Substitutions in a nanobody against a DUF7352 domain-containing protein

The target is a DUF7352 domain-containing protein from Pseudomonadota: MRIWKFPLVVTDRQSVLMPAGANLLDVQMQGDECCLWALCDEKAPLSTRHLAMYGTGNPMPDNPGKYVATFQMRGGSLVFHAFESPDLTYTGH

The starting nanobody, numbered sequentially like the target, is: QVQLQESGGGLVQAGGSLRLSCAVSGITFSEADMYWYRQAPGKQRELVAIIDDEGTTNYADSAKGRFTISRDNTKNTVYLQMDNLKPEDTAVYYCNAQYRDRMYWGQGTQVTVSS

Folding the sequences together gives this model.
Amino acid sequence: MRIWKFPLVVTDRQSVLMPAGANLLDVQMQGDECCLWALCDEKAPLSTRHLAMYGTGNPMPDNPGKYVATFQMRGGSLVFHAFESPDLTYTGH
Amino acid sequence: QVQLQESGGGLVQAGGSLRLSCAVSGITFSEADMYWYRQAPGKQRELVAIIDDEGTTNYADSAKGRFTISRDNTKNTVYLQMDNLKPEDTAVYYCNAQYRDRMYWGQGTQVTVSS
Repeated sequence: MRIWKFPLVVTDRQSVLMPAGANLLDVQMQGDECCLWALCDEKAPLSTRHLAMYGTGNPMPDNPGKYVATFQMRGGSLVFHAFESPDLTYTGH
Repeated sequence: QVQLQESGGGLVQAGGSLRLSCAVSGITFSEADMYWYRQAPGKQRELVAIIDDEGTTNYADSAKGRFTISRDNTKNTVYLQMDNLKPEDTAVYYCNAQYRDRMYWGQGTQVTVSS
């Protein structure tokens, strides 16, 4: 087990490949890089995880998924809330 | 300063092979976890393969059985051997190093697979 870091894009939805069963810990900006930390079994096969990011005040879906983290950009003038969303394989091809 | 420099990309016919290299300077390479990512036009950047500081490897499903990641700590270099290449493998390939809680990126090398 070890904590690994995965690059994210600041966008509405994205897919991230990581060791299966990884525990998502946090999302933060490090300089200009958006990073996701996860506690990983480095021997587990890789699997796809789905993230969604919402700005404060934006409408939320009825089932946004599991909360992961809140992070800030531009000295706090932009604030986003990351969730692990339900499976998107259906709407993403 | 930290530098990652990829090489070995180019044009290759489907079914062919390429070996990518990434030379790393400015860190203690043996302590770094190394990654290959790729990005095709109009797509998100995706993870291809991982090799940790102990030599443990892992692969995306799209790479399993065709690609092999390796490292040579005496040359501060990570490799990606790509066999049985397909047009879908066409992308810019990026080397990534994670060292002491920092990420470092190369500038990428173009791989183009023609049918």

All structures and binding outcomes here come from computation, not measurement.

Is the predicted effect of p.Asn58Leu on affinity enhancing, neutral or detrimental? Enhancing. In the binder's CDR2, Asn58 hydrogen-bonds to the backbone of target Ala44 and rests against Leu46. Leucine gives up that bond but touches target Trp4 and Glu42 as well as Leu46, suggesting that nonpolar contact is worth more here. This design becomes the incumbent, the running best on which the next is built.

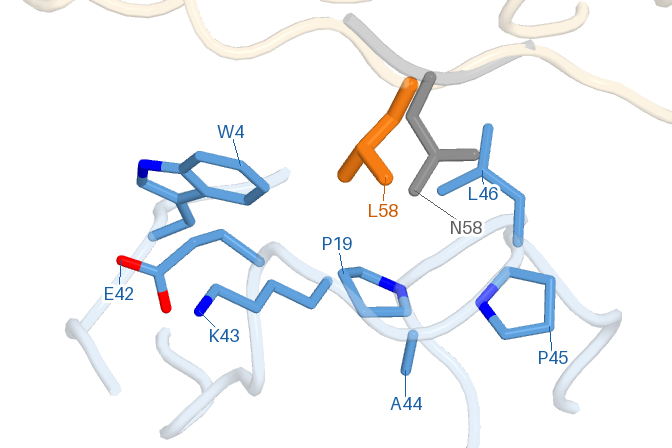
Close-up of p.Asn58Leu near target Trp4, Glu42, Ala44 and Leu46, with the old side chain gray, the new one orange and the target blue. Each close-up shows one of several predicted models, with close polar atoms joined by dashes; the discussion ignores those that don't recur across predictions.

Quick check on p.Ile50Val+p.Asp101Glu: gain, loss or wash? A large predicted loss. In the incumbent, CDR2's Ile50 lies against target Trp4, and the backbone of CDR3's Asp101 bonds to target Lys5 and Gln30. The variant cannot be placed reliably on the target, so its contacts offer no explanation. The incumbent stays.

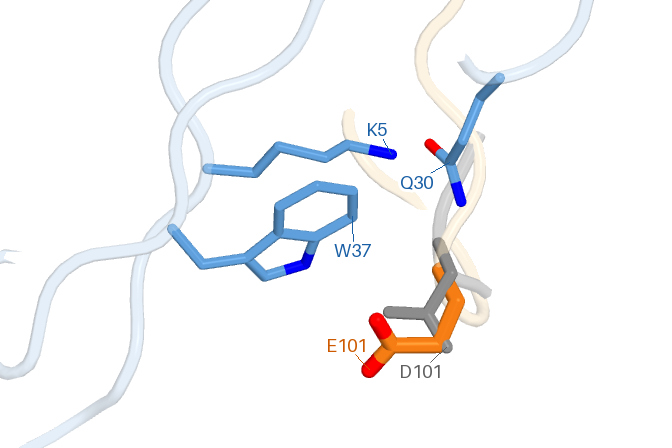
Close-up of p.Asp101Glu with target Lys5, Gln30 and Trp37.

Is the p.Asp52Thr+p.Asp53Asn variant affinity-enhancing, affinity-reducing or neutral? Affinity-enhancing, by prediction. Both CDR2 aspartates form salt bridges with target Arg2, but Asp52 also sits near the like-charged target Glu42. Thr52 instead leans on target Trp4, Asn53 hydrogen-bonds to Arg2, and binder Asp33 and Tyr35 gain contact with Trp4. Less repulsion and a better-covered tryptophan plausibly outweigh the lost bridges. Both substitutions carry forward.

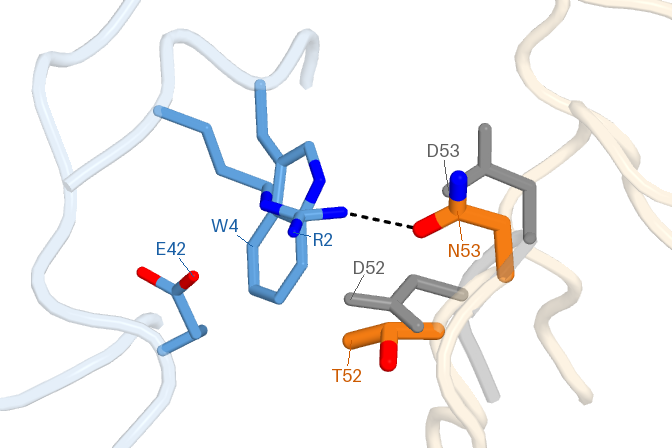
Close-up of p.Asp52Thr+p.Asp53Asn with target Arg2, Trp4 and Glu42.

What happens to affinity when p.Asn53Asp+p.Asp101Tyr is introduced? Predicted affinity falls. Asp53 restores a salt bridge to target Arg2, while Tyr101 keeps the backbone bond to target Lys5 and adds one to Gln30. These apparent gains leave the decline unexplained, and the pair is dropped.

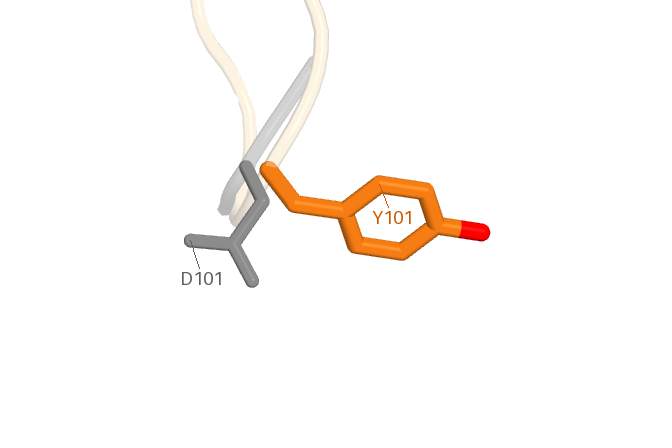
Close-up of p.Asp101Tyr, with no target residue near enough to draw.

Is the p.Thr52Ile variant a weaker or stronger partner? Much weaker, the model indicates. Isoleucine still touches target Trp4 and also reaches Glu42, but binder Asp33 and Tyr35 lose their packing on Trp4, along with the tyrosine's hydrogen bond. The larger side chain probably disturbs how its neighbors fit around the ring. Thr52 remains.

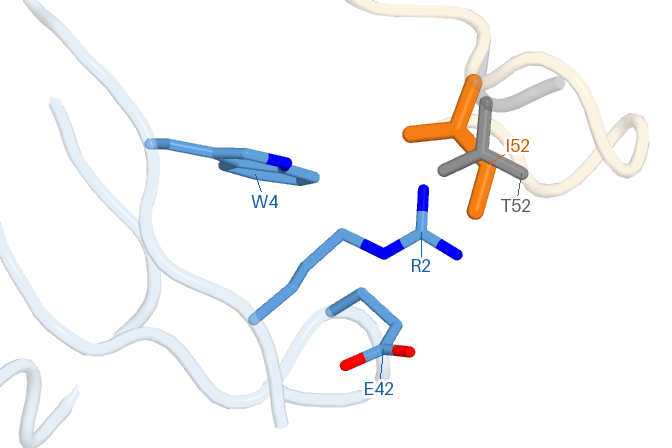
Close-up of p.Thr52Ile with target Arg2, Trp4 and Glu42.

Would p.Asn53Gly+p.Glu54Ile strengthen the binder's grip? No, it is predicted to weaken it greatly. Target Arg2 loses a hydrogen bond from Asn53 and a salt bridge from Glu54, and neither replacement holds a lasting contact. Binder Asp33 and Tyr35 also lose contacts with target Trp4. Relieving Glu54's repulsion with target Glu42 seems poor compensation, and the incumbent stands.

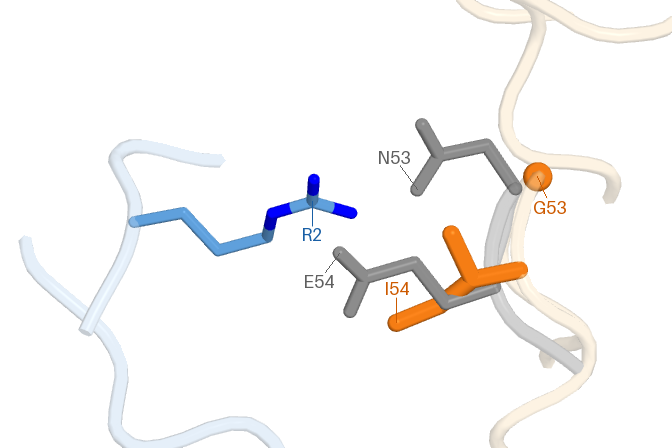
Close-up of p.Asn53Gly+p.Glu54Ile with target Arg2.

How does p.Tyr35Gln+p.Arg102Gly affect modelled affinity: is it enhancing, neutral or detrimental? Enhancing. CDR1's Tyr35 packs and hydrogen-bonds with target Trp4, whereas glutamine only grazes it. In CDR3, both Arg102 and glycine merely brush target Lys5. The contacts do not explain the gain, although removing a positive charge near a lysine might help. The pair joins the incumbent.

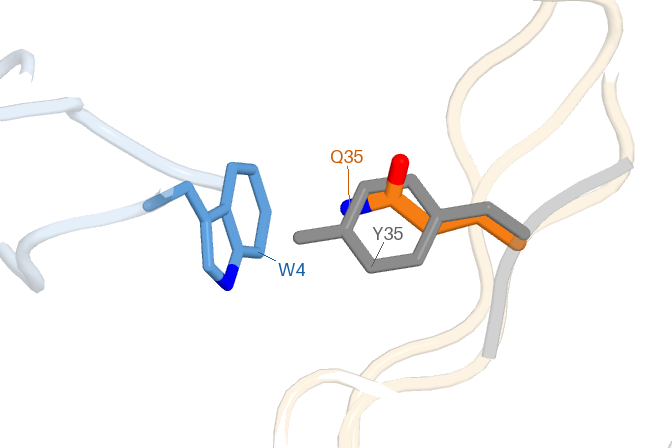
Close-up of p.Tyr35Gln with target Trp4.

Gain, loss or wash for p.Leu58Asn+p.Gln98His? A predicted loss. Asn58 bonds to the backbone of target Glu42 and Ala44 but leaves Trp4. In CDR3, His98 preserves glutamine's contact with Trp4 and its bond to the target Lys5 backbone, while binder Trp105 loses a hydrogen bond to target Glu33. The result fits the earlier preference for Leu58, though histidine may contribute. Neither is kept.

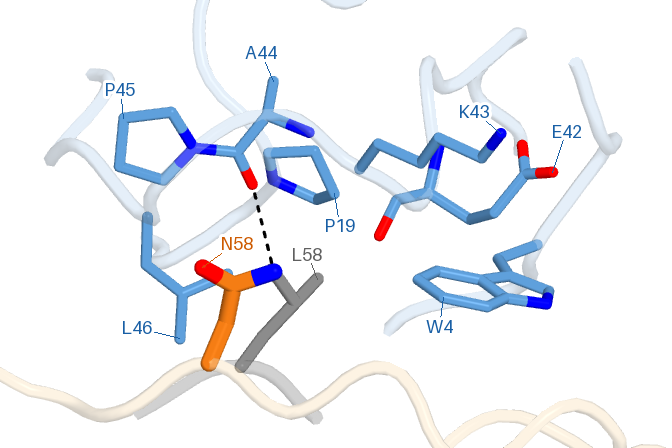
Close-up of p.Leu58Asn with target Trp4, Glu42, Ala44 and Leu46.

Does p.Gln35Phe enhance affinity, reduce it or leave it unchanged? It enhances predicted affinity. Where glutamine hardly reaches target Trp4, phenylalanine packs against it. A nonpolar ring is a natural partner for tryptophan, and this substitution alone accounts for the gain. Phe35 enters the incumbent.

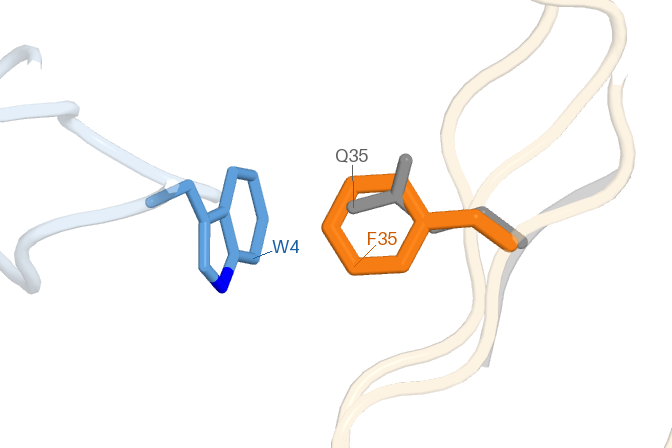
Close-up of p.Gln35Phe with target Trp4.

What happens to affinity with p.Asp101Ser? Computed affinity holds about steady. By now Asp101 only skims target Lys5, and serine makes no persistent contact, so there is apparently little to lose. The incumbent keeps Asp101.

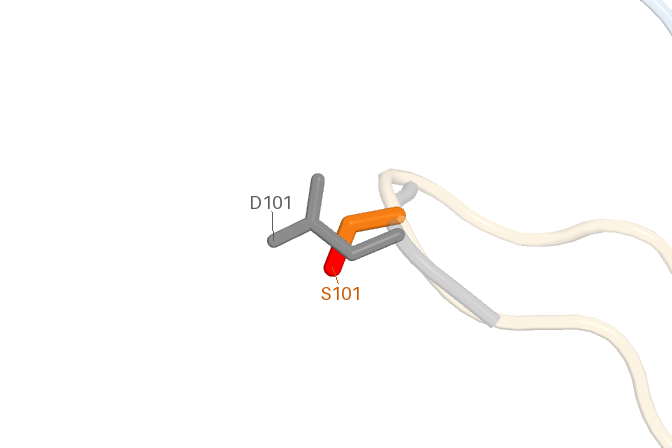
Close-up of p.Asp101Ser, with no target residue within drawing range.

Does p.Thr52Gln+p.Tyr59His make a weaker or stronger partner? Weaker, the prediction suggests. Thr52 now touches target Arg2, Trp4 and Glu42. Glutamine adds a bond to the Glu42 backbone but leaves Arg2, and binder Leu58 slips off Trp4. Either residue at binder position 59 scarcely meets target Leu46, making position 52 the likelier cause. The incumbent is unchanged.

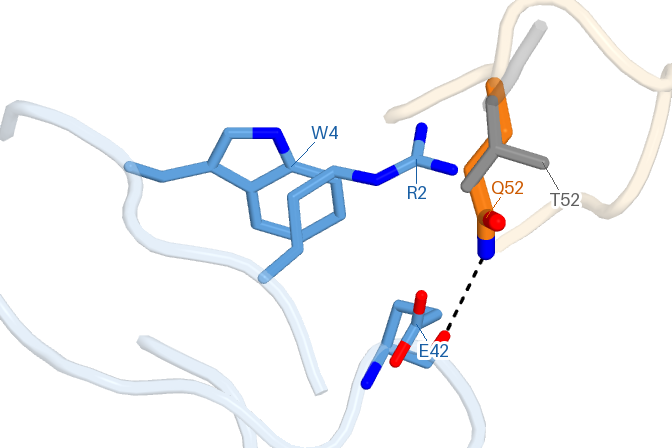
Close-up of p.Thr52Gln with target Arg2, Trp4 and Glu42.

Would p.Thr52Asp+p.Gln98Asp tighten the grip? No, the modelled grip weakens. Asp52 forfeits threonine's packing and puts a negative charge back beside target Glu42, a plausible penalty. Asp98 retains glutamine's contacts with target Trp4 and Lys5. Binder Met103 gains packing on target Phe6, Pro7 and Cys35, but binder Trp105 loses its bond to target Glu33. The pair is set aside.

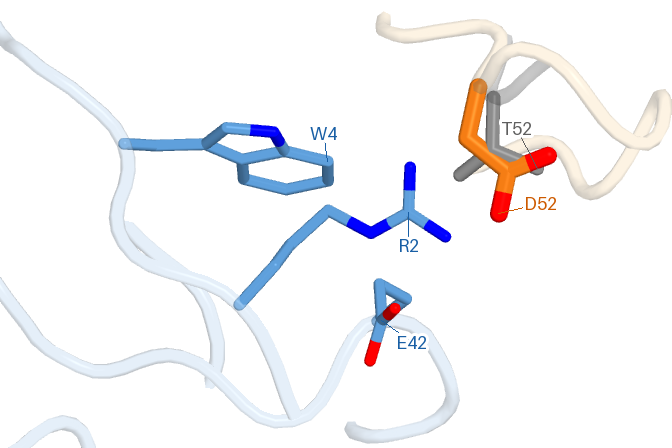
Close-up of p.Thr52Asp with target Arg2, Trp4 and Glu42.

Classify the effect of p.Phe35Tyr+p.Leu58Asn: enhancing, neutral or detrimental? Strongly detrimental in the prediction. Tyr35 adds a hydrogen bond to its packing on target Trp4, while Asn58 again trades contact with that ring for backbone bonds. Binder Asp33 also loses packing on target Arg2. Extra hydrogen bonds appear not to replace nonpolar coverage, though the blame cannot be divided. The incumbent holds.

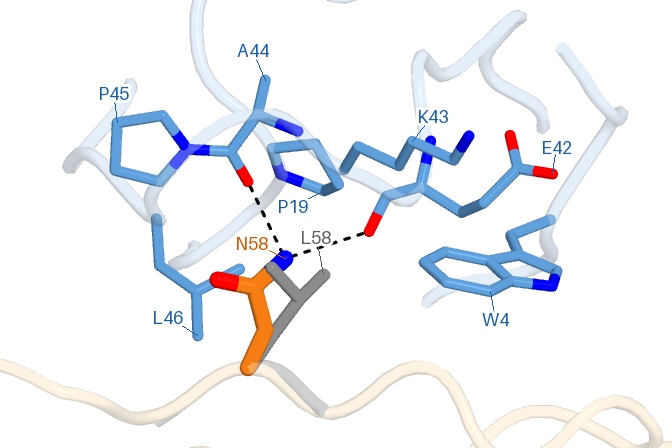
Close-up of p.Leu58Asn with target Trp4, Glu42, Ala44 and Leu46.

Quick check on p.Phe35Trp+p.Thr52Lys: gain, loss or wash? A heavy computed loss. Trp35 reaches target Phe6 as well as Trp4. Lys52 touches Trp4 and Glu42 but forms no salt bridge, and both it and binder Asp33 lose packing on target Arg2. Two larger side chains may crowd the site, with lysine's charge also unwelcome near arginine. Neither carries forward.

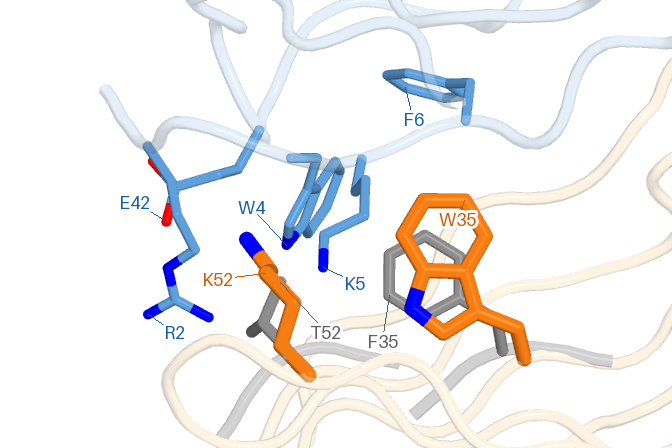
Close-up of p.Phe35Trp+p.Thr52Lys with target Arg2, Trp4, Phe6 and Glu42.

Is the p.Phe35Met+p.Leu58Phe variant affinity-enhancing, affinity-reducing or neutral? Sharply affinity-reducing, as modelled. Met35 still meets target Trp4, but Phe58 leaves it to lie along target Glu42, Lys43, Ala44 and Leu46. Both replacements are hydrophobic, so shape seems to matter as well as greasiness. Phe35 and Leu58 stay.

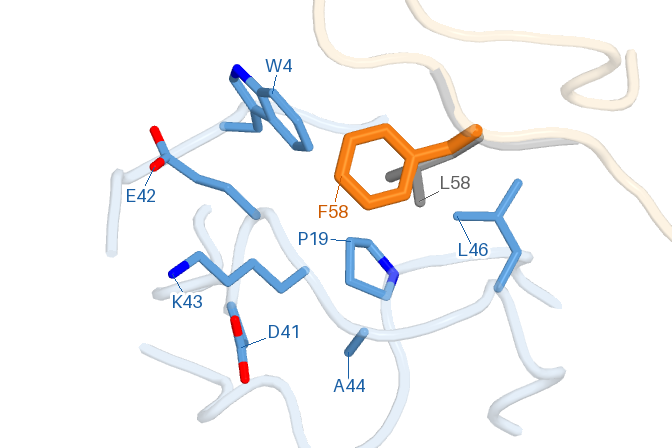
Close-up of p.Leu58Phe with target Trp4, Glu42, Lys43, Ala44 and Leu46.

What does p.Ile50Phe do to affinity? Predicted affinity falls. Phenylalanine keeps isoleucine's contact with target Trp4 and extends to Glu42, while binder Leu58 loses both and shifts toward target Lys43. The ring probably displaces a useful neighbor. Ile50 is retained.

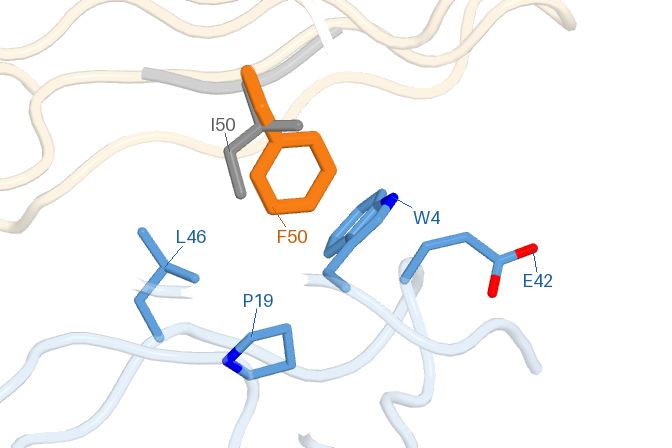
Close-up of p.Ile50Phe with target Trp4, Pro19, Glu42 and Leu46.

Is the p.Asp33Trp+p.Gln98Asn variant a weaker or stronger partner? Far weaker, it appears from the model. In CDR1, Trp33 touches target Arg2 and Trp4 but lacks aspartate's salt bridge to the first and hydrogen bond to the second. The shorter Asn98 keeps its hold on target Lys5 yet misses Trp4, as does binder Phe35. These combined losses likely explain the drop, and the incumbent remains.

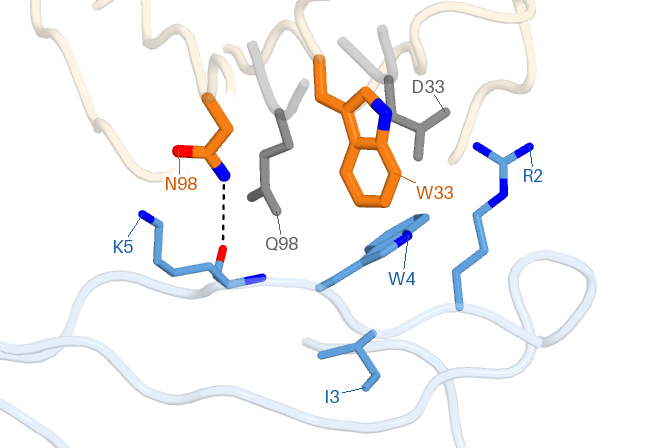
Close-up of p.Asp33Trp+p.Gln98Asn with target Arg2, Trp4 and Lys5.

Would p.Phe35Val+p.Ile50Tyr strengthen the grip? No, the predicted grip is far weaker. Both original residues press against target Trp4, and shrinking one while enlarging the other may spoil that fit. No trustworthy bound arrangement emerges, so this explanation is tentative. The pair is discarded.

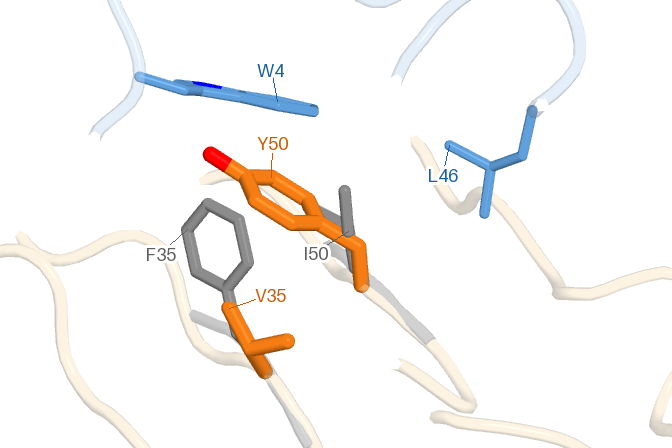
Close-up of p.Phe35Val+p.Ile50Tyr with target Trp4 and Leu46.

The best design overall carries p.Tyr35Phe+p.Asp52Thr+p.Asp53Asn+p.Asn58Leu+p.Arg102Gly. It is predicted to bind far better than the start, with a confidently modelled interface.

Its sequence is: QVQLQESGGGLVQAGGSLRLSCAVSGITFSEADMFWYRQAPGKQRELVAIITNEGTTLYADSAKGRFTISRDNTKNTVYLQMDNLKPEDTAVYYCNAQYRDGMYWGQGTQVTVSS

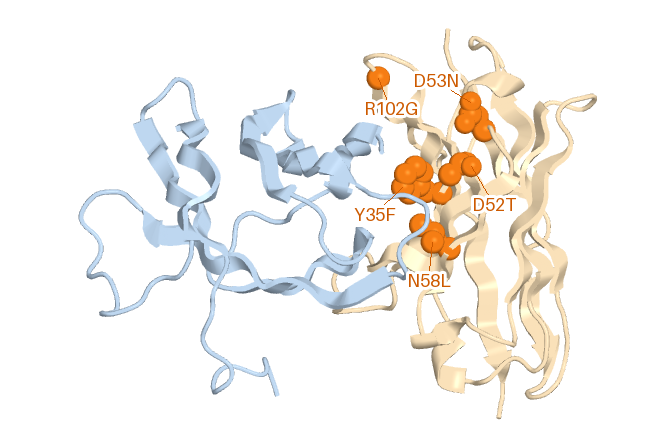
The final complex, with the target pale blue, the binder pale orange and side chains that differ from the start as orange spheres.

The predictions favor a binder that closely surrounds target Trp4, with phenylalanine at 35, medium-sized aliphatic residues in Ile50 and Leu58, and a small, uncharged Thr52. They also favor polar partners for target Arg2: Asp33 and Glu54 for salt bridges, and Asn53 for a hydrogen bond. Binder Gln98 links Trp4 to the target Lys5 backbone. Framework Tyr37, Gln44, Leu47 and Trp105 extend the interface over target Pro7, Val9, Leu17 and Glu33, though none is varied here, and binder position 101 tolerates serine.

The predictions disfavor extra bulk at binder positions 50 and 52, a negative charge at 52 beside target Glu42, and designs that strip Arg2 of its polar partners. Above all, they discourage gaining a hydrogen bond or a peripheral contact at the cost of the fit around target Trp4.